# A nanobody on the surface of a Paenibacillus N-acetyltransferase

The surface this nanobody covers on its target, an N-acetyltransferase from Paenibacillus, spans helices, strands and the loops between them. The helices offer tyrosine, leucine and isoleucine side chains, while the strands mix glycines and tryptophans with charged residues.

Target sequence: MTNLTLEFLSQENTEEILEFEKENRDFFEAFVPSRGDEYYQPAIFQGIINSLIEEQLQDLCYMYVIRNQEGEMVGRINIVNIVQEGCRRAELGYRIGQKHGGKGYATAAVKLIMSEAFGRHRIEHLDAGTSPSNMGSQIVLLKNGFEFVRREEKAVQVGDRWEDSIWFMKKKMAD

Starting nanobody (VHH) sequence: QVQLVESGGGLVQPGRSLRLSCAASGYTFAFNYVAWYRQAPGKQRELVASIDSWGGIKYADSVKGRFTISRDNGKNTVYLQMNSLKPEDTAVYYCNVGRNKYWGQGTQVTVSS

Here is the predicted structure of the unmutated complex.
Amino acid sequence: MTNLTLEFLSQENTEEILEFEKENRDFFEAFVPSRGDEYYQPAIFQGIINSLIEEQLQDLCYMYVIRNQEGEMVGRINIVNIVQEGCRRAELGYRIGQKHGGKGYATAAVKLIMSEAFGRHRIEHLDAGTSPSNMGSQIVLLKNGFEFVRREEKAVQVGDRWEDSIWFMKKKMAD
Amino acid sequence: QVQLVESGGGLVQPGRSLRLSCAASGYTFAFNYVAWYRQAPGKQRELVASIDSWGGIKYADSVKGRFTISRDNGKNTVYLQMNSLKPEDTAVYYCNVGRNKYWGQGTQVTVSS
């Protein structure tokens, strides 16, 4: 069993998160839309983190650093867009650093975040979007019991191409 | 507190362009859902464009190919570039986050000869 811990985003891990984002920028941008050059500037990144910490206090999102057994940051995993729409629902996002790939970390982190979301944060429906070309992400979601719910044609720009957005959902289970 | 301020509306002739901006405080667009809605007099608000949390974009059929939604994470600002404007685009345009929870005051766009 992969031993991971989830640590809330805070002032104390901001610099570490920025270095992680810079190190993996090209890798991530192959699969998801770019966050833009300004995101990586230290002053702007610090401002973003400050805002996200306040948003967590206001129940708008919950953002985590993923750590392995050695205490090393291996990724990020987040619960965002928390809304009451028939039920309490949110969206899942994650990313694993390139050098930490292929070790089951994504699958294990999603399992942990479901416990946080459905338990601590009382989320009832957890949605996740990805692309048809990102088979790894689809497999991670399916292994955690997410189910396909819809496809949105040519909805996301990855590099110079437009891809469909495919959505998965997991409901809070009784057991 | 989440606050949203729209700007960039105005009176323009058909065929011209406008760019709307939505600036946020207390809400980070880079990781979240944001949408533009519009409401014409006597009509219900309708979705114009949205960006979801991972970057997926949707447009209403009536604006596809003419409008472009984008965001600038450095300025925490979302834009709506509106090209080839028609009288039917006349409305108050609203920035929305939280799927109906937070709204700006709106900015008027009037397309008239």

Nothing here has been tested at the bench; all structures and effects on binding are computed predictions. Residues are numbered sequentially along each chain, not by an antibody scheme.

At the start, the binder's first recognition loop, CDR1, rests Phe31 against target Arg35, Tyr39, Leu52 and Met63. CDR2 lays Trp54 across the strands around target Gly129 and Trp167, and CDR3 pairs Arg99 with target Glu85 and Glu91. Each trial modifies the running best and is compared with it.

## CDR1 and CDR2 around target Arg35

Trial 1 changes asparagine 32 to histidine, serine 53 to aspartate and glycine 55 to leucine. The result is a better predicted binder than the starting design. Binder position 32 trades a hydrogen bond to the backbone of target Asn81 for packing against Val80. Position 53 gives up a hydrogen bond to target Glu91 and forms a salt bridge with Arg35. Where glycine only grazed the surface, binder Leu55 covers target Gly129, Thr130 and Trp167, and in the shifted pose binder Trp54 reaches target Gly93. Charge pairing and added nonpolar contact may both contribute, but no single substitution can be credited. All three are carried forward.

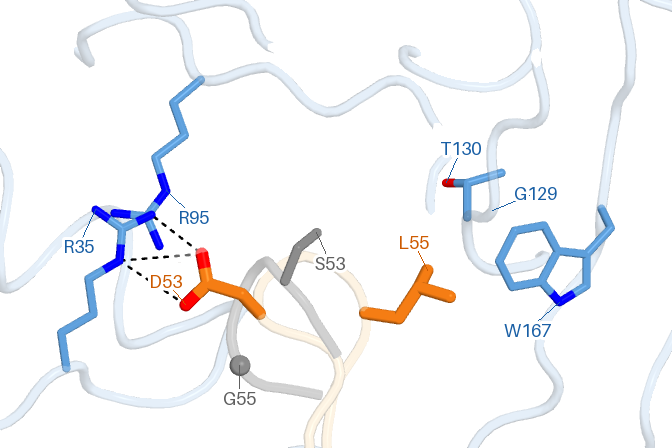
Glycine 55 to leucine and serine 53 to aspartate, with the old binder laid onto the new pose, old side chains in gray, new ones in orange, and target Arg35, Arg95, Gly129, Thr130 and Trp167 in blue. Throughout, dashed lines are the polar contacts of just the one model drawn; a bond that most other predictions lack is treated as absent in the text.

Trial 2, aspartate 53 to arginine, is expected to hurt greatly. The aspartate pairs with target Arg35, and reversing its charge would replace attraction with repulsion. This is a plausible cause, but the variant cannot be placed reliably on the target, so its contacts are unknown.

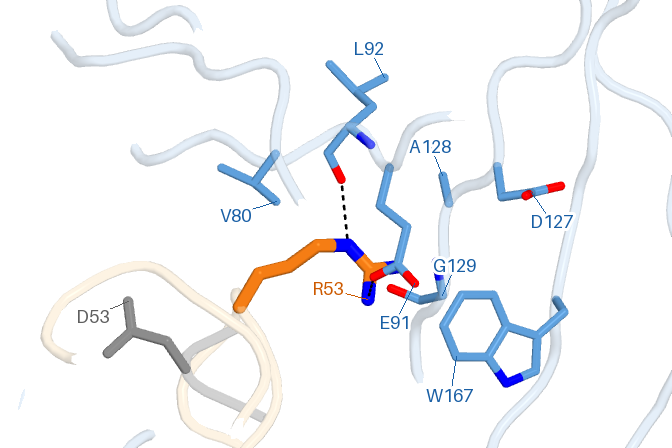
Aspartate 53 to arginine, with target residues including Val80, Glu91, Asp127 and Trp167.

Trial 3 changes tyrosine 27 to asparagine and is far inferior by the score. The tyrosine ring lies against target Leu60, whereas the shorter, polar asparagine finds no lasting partner. The pose shifts, and neighboring binder Thr28 loses its packing against target Leu52 and its hydrogen bonds to Glu55. The ring may therefore help seat this whole stretch of CDR1.

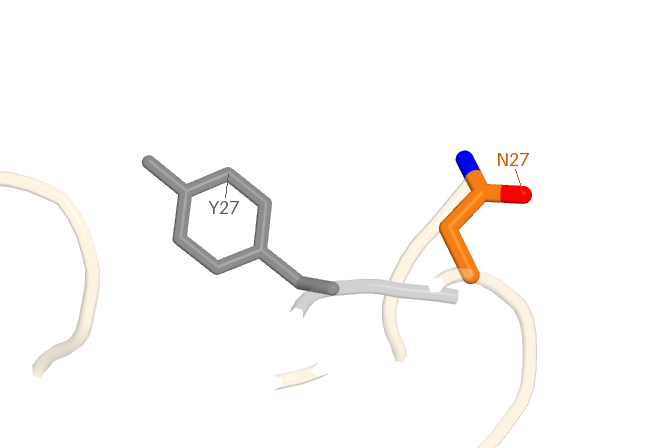
Tyrosine 27 to asparagine, with the old binder laid onto the new pose and no target residue near enough to draw.

In trial 4, isoleucine 51 to alanine gives a much poorer predicted binder. Isoleucine touches target Pro33, a nonpolar contact that alanine does not maintain, and binder Tyr27 also comes away from target Leu60. Since this position usually faces partly into the nanobody core, shrinking it may weaken the support for CDR2 as well.

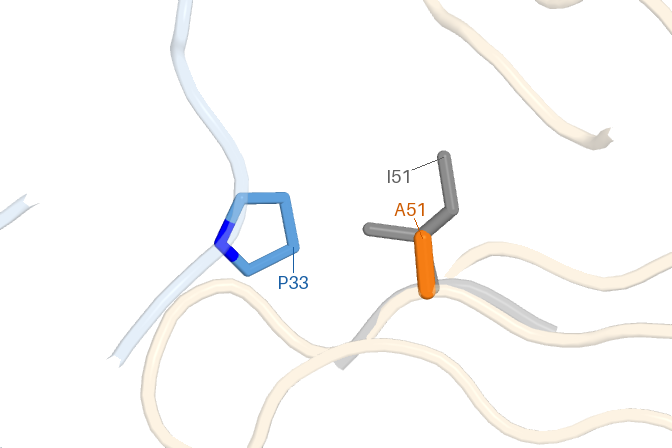
Isoleucine 51 to alanine, with target Pro33.

Trial 5 takes aspartate 53 to tryptophan, which is expected to hurt badly. The salt bridge to target Arg35 gives way to a backbone hydrogen bond, and the ring meets target Tyr39 and Ile48 with the binder in a different pose. Together with the arginine variant, this suggests that position 53 suits a small polar or acidic residue better than a bulky one.

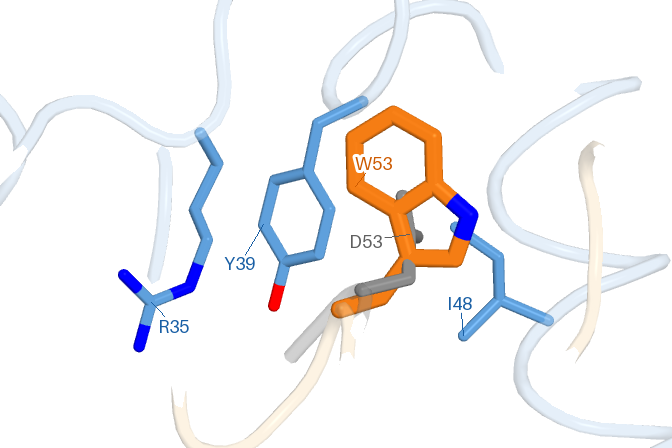
Aspartate 53 to tryptophan, with the old binder laid onto the new pose beside target Arg35, Tyr39 and Ile48.

## The target's Glu91 strand and Tyr39 helix

Trial 6, arginine 99 to tyrosine, yields a poorer predicted binder. Arginine lies against target Asn81 and Glu91 and forms a salt bridge with the latter. Tyrosine retains only the Asn81 contact, and CDR1 loses contacts with target Glu55 and Val80. The likely cost is that a neutral ring cannot supply the charge pair.

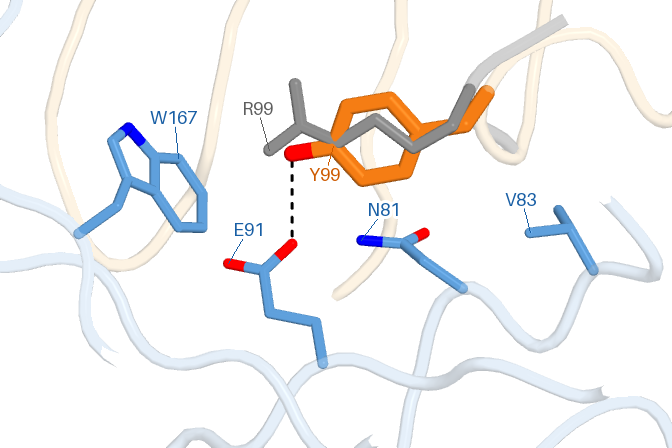
Arginine 99 to tyrosine, with target Asn81, Val83, Glu91 and Trp167.

Trial 7 changes alanine 30 to leucine and is superior by the score. Alanine has no consistent contact, but leucine reaches target Arg35 and Tyr39, while binder Phe31 relinquishes Tyr39. An aromatic ring and the hydrocarbon stem of an arginine both make suitable neighbors for leucine, which probably explains the gain. Leu30 joins the three earlier substitutions in the running best.

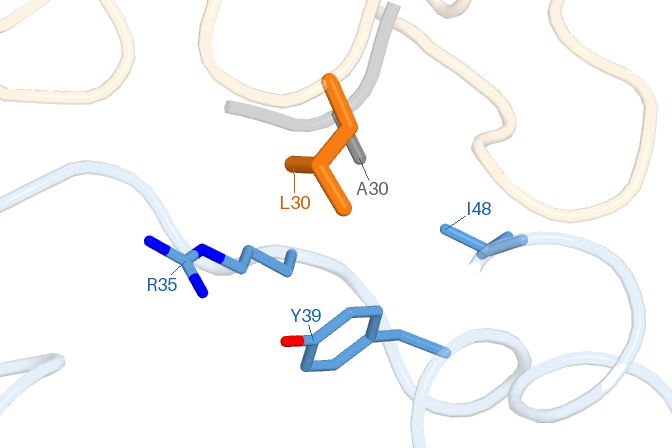
Alanine 30 to leucine, with target Arg35, Tyr39 and Ile48.

## CDR2 on the strands, and neighboring CDR1

Trial 8 combines tyrosine 33 to aspartate, leucine 55 to glutamine and lysine 58 to tryptophan. Together they are expected to hurt severely. Binder Asp33 still hydrogen bonds to target Asn81 but brings a negative charge close to Glu91. Binder Gln55 keeps target Trp167 while losing Gly129 and Thr130. Binder Trp58 preserves the contact with target Ala155 and adds a hydrogen bond to its backbone. Repulsion and reduced packing are reasonable suspects, though their effects cannot be separated.

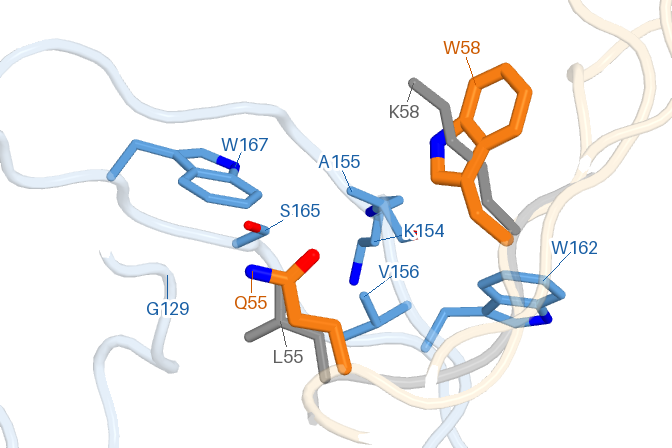
Leucine 55 to glutamine and lysine 58 to tryptophan, with target residues including Gly129, Ala155, Trp162 and Trp167.

Trial 9, tryptophan 54 to phenylalanine, is about level by the score. Tryptophan spans target Gly93, Tyr94 and Arg95, while phenylalanine retains only Gly93. Glycine leaves the strand backbone exposed to a flat ring, and covering that spot may be enough. The running best keeps tryptophan.

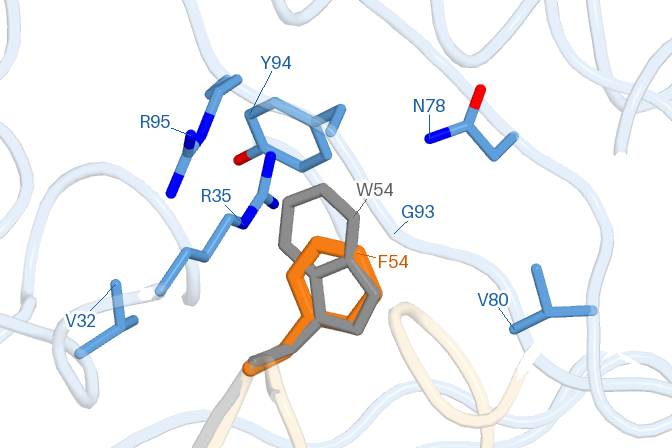
Tryptophan 54 to phenylalanine, with target residues including Gly93, Tyr94 and Arg95.

With tyrosine 33 to serine, trial 10 produces a poorer predicted binder. The hydrogen bond to target Asn81 survives because it uses the binder's backbone. Elsewhere, binder Asn100 loses its hydrogen bond to target Glu85, as it also does in the variant carrying Asp33. The local contacts do not explain the decline, but the ring may help position CDR3.

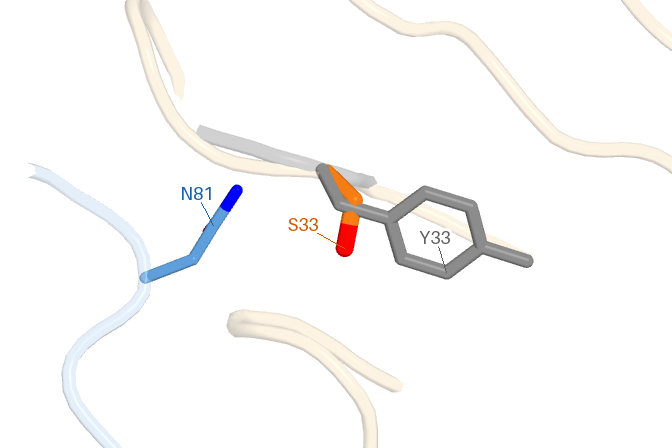
Tyrosine 33 to serine, with target Asn81.

Trial 11 changes phenylalanine 29 to valine and is expected to make little difference. Neither side chain stays in contact with the target, consistent with a position that has little direct role at the interface. The substitution is not carried forward.

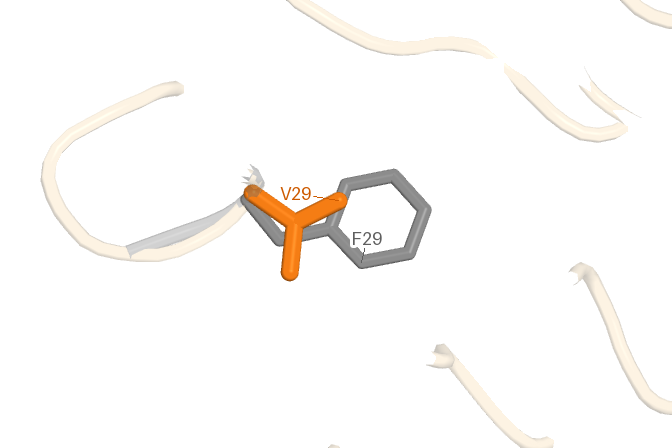
Phenylalanine 29 to valine, with no target residue near enough to draw.

In trial 12, glycine 56 to isoleucine is far inferior by the score. Glycine only brushes target Pro33 and the stretch from Val156 to Val158. Isoleucine presses against target Val32 and Pro33, but the pose shifts: binder Leu30 leaves target Arg35 and Tyr39, and binder Thr28 leaves target Leu52. This turn may need glycine's small size or backbone freedom for the other loops to sit well.

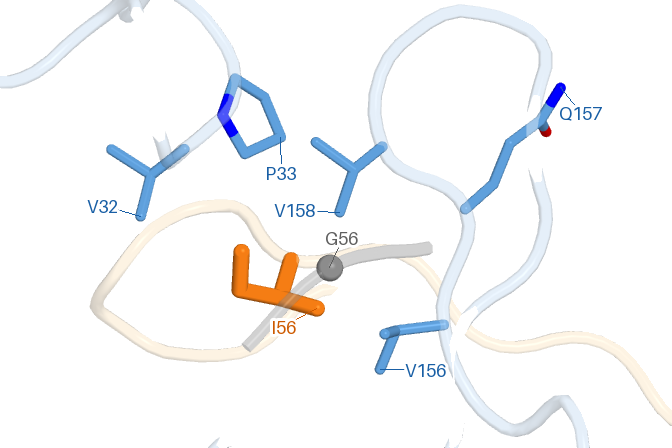
Glycine 56 to isoleucine, with target Val32, Pro33, Val156, Gln157 and Val158.

Trial 13, aspartate 52 to glutamine, gives a comparable predicted binder. Aspartate sits near the like charge of target Glu91, and glutamine replaces that encounter with a hydrogen bond. Binder Leu55 meanwhile exchanges target Gly129 for Val156 and Ser165. The contacts do not show why the friendlier chemistry brings no clear gain, and aspartate stays.

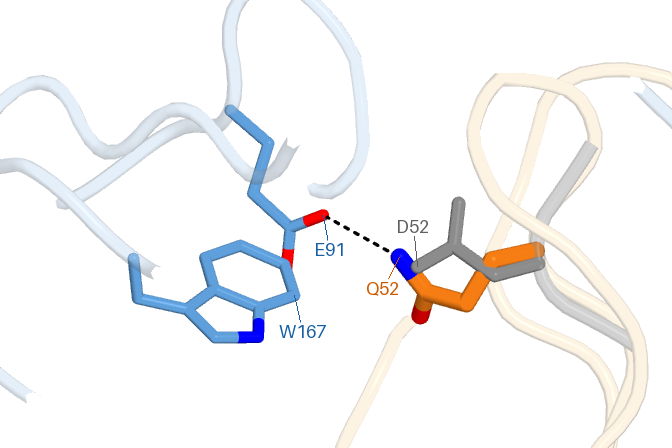
Aspartate 52 to glutamine, with target Glu91 and Trp167.

## CDR3 and CDR1 around the target's Leu60 and Asn81 loops

Trial 14 changes tryptophan 54 to arginine, glycine 98 to arginine and arginine 99 to lysine, giving a far poorer predicted binder. In the running best, binder Trp54 covers target Gly93 through Arg95, binder Gly98 skims target Asn81 and Val83, and binder Arg99 pairs with target Glu91. No dependable arrangement emerges for the variant. The lost ring, added charge or crowding could each matter, and the blame cannot be assigned.

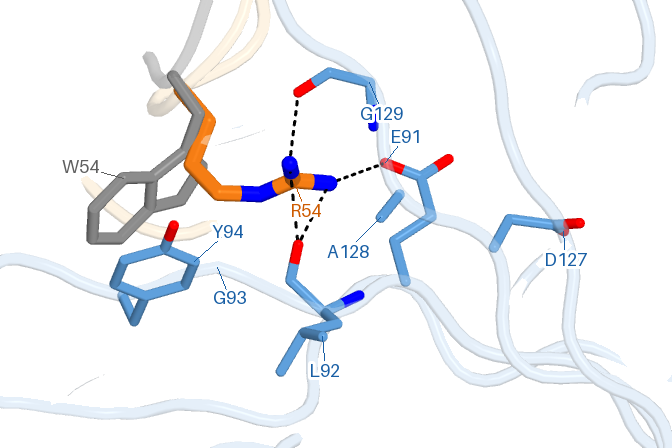
Tryptophan 54 to arginine, with target residues including Glu91, Gly93, Tyr94 and Asp127.

Trial 15, lysine 101 to histidine, is expected to hurt a great deal. Both residues hydrogen bond to the backbone of target Ile82, and histidine adds packing against target Leu60 and Asn81. However, binder Tyr27 loses target Leu60, binder Thr28 loses a hydrogen bond to target Glu55, and binder His32 loses target Val80. The new ring appears to gain its contacts at CDR1's expense.

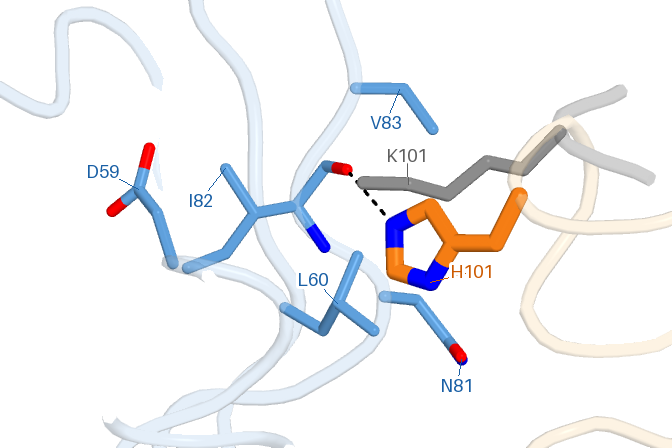
Lysine 101 to histidine, with target Asp59, Leu60, Asn81, Ile82 and Val83.

Changing phenylalanine 31 to tyrosine in trial 16 leaves the design roughly equal by the score. The ring keeps its place against target Arg35, Leu52, Met63 and Arg76, and gains hydrogen bonds to target Tyr39 and Arg76. Those bonds may only repay the cost of removing the hydroxyl from water. Phenylalanine is retained.

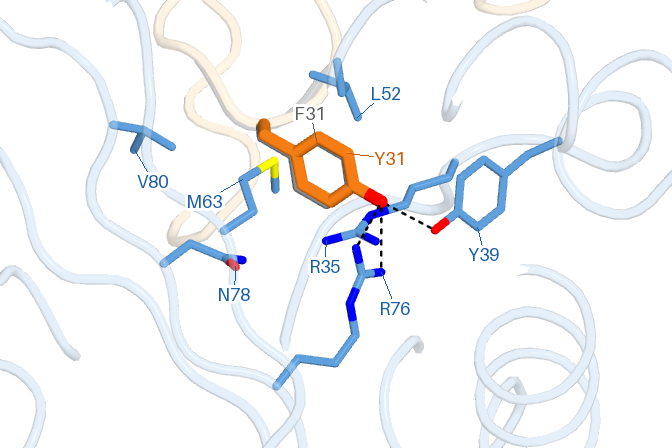
Phenylalanine 31 to tyrosine, with target residues including Arg35, Tyr39, Leu52, Met63 and Arg76.

Trial 17 takes arginine 99 to asparagine and is greatly inferior by the score. The short, neutral side chain loses the salt bridge to target Glu91 and makes only glancing contact with Asn81, Val83 and Glu85. Tyrosine also forfeits that bridge, so both results suggest a need for positive charge with enough reach.

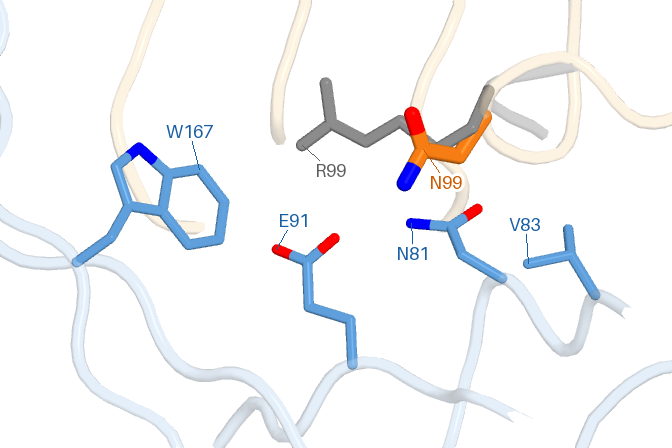
Arginine 99 to asparagine, with target Asn81, Val83, Glu91 and Trp167.

In trial 18, glycine 98 to methionine is expected to hurt. Glycine scarcely meets the target, whereas methionine lies against target Leu60, Asn81 and Ile82. Although CDR1 gains some contacts, binder Arg99 loses its packing against target Asn81 and binder Thr28 loses a hydrogen bond to target Glu55. As at binder position 101, new packing here seems to disturb existing interactions.

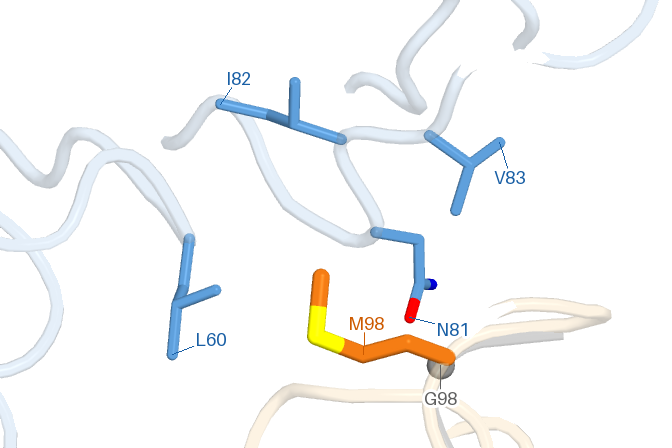
Glycine 98 to methionine, with target Leu60, Asn81, Ile82 and Val83.

## The whole interface

The overall best is the design from trial 7, carrying asparagine 32 to histidine, serine 53 to aspartate, glycine 55 to leucine and alanine 30 to leucine. It is a far better predicted binder than the start, and its interface is modelled with confidence.

Final sequence: QVQLVESGGGLVQPGRSLRLSCAASGYTFLFHYVAWYRQAPGKQRELVASIDDWLGIKYADSVKGRFTISRDNGKNTVYLQMNSLKPEDTAVYYCNVGRNKYWGQGTQVTVSS

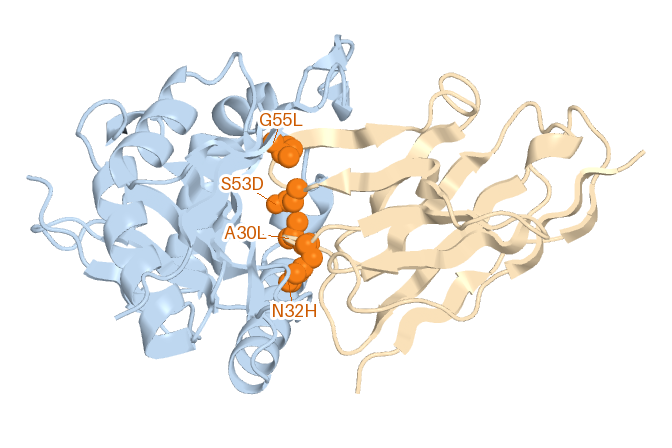
The whole final complex, with the target in pale blue, the binder in pale orange and side chains that differ from the start as orange spheres.

In CDR1, the predictions favor broad nonpolar coverage: Tyr27 against target Leu60, Leu30 against target Arg35 and Tyr39, and phenylalanine or tyrosine at position 31 against target Leu52 and Met63. Binder Thr28 adds hydrogen bonds to target Glu55, and tyrosine is preferred to serine at binder position 33. In CDR2, they favor Ile51 beside target Pro33 and an aromatic ring at position 54 over target Gly93. Binder His32 and Leu55 belong to the favored design, though their benefit is seen only together with Asp53.

Two charge pairs appear worth preserving: binder Asp53 with target Arg35, and binder Arg99 with target Glu91. The predictions argue against bulk or positive charge at binder position 53, neutral replacements at 99, large side chains in place of Gly56 or Gly98, and histidine in place of Lys101. Extra hydrogen bonds alone bring no clear predicted gain, and added packing is favored where it leaves the pose and most surrounding contacts intact.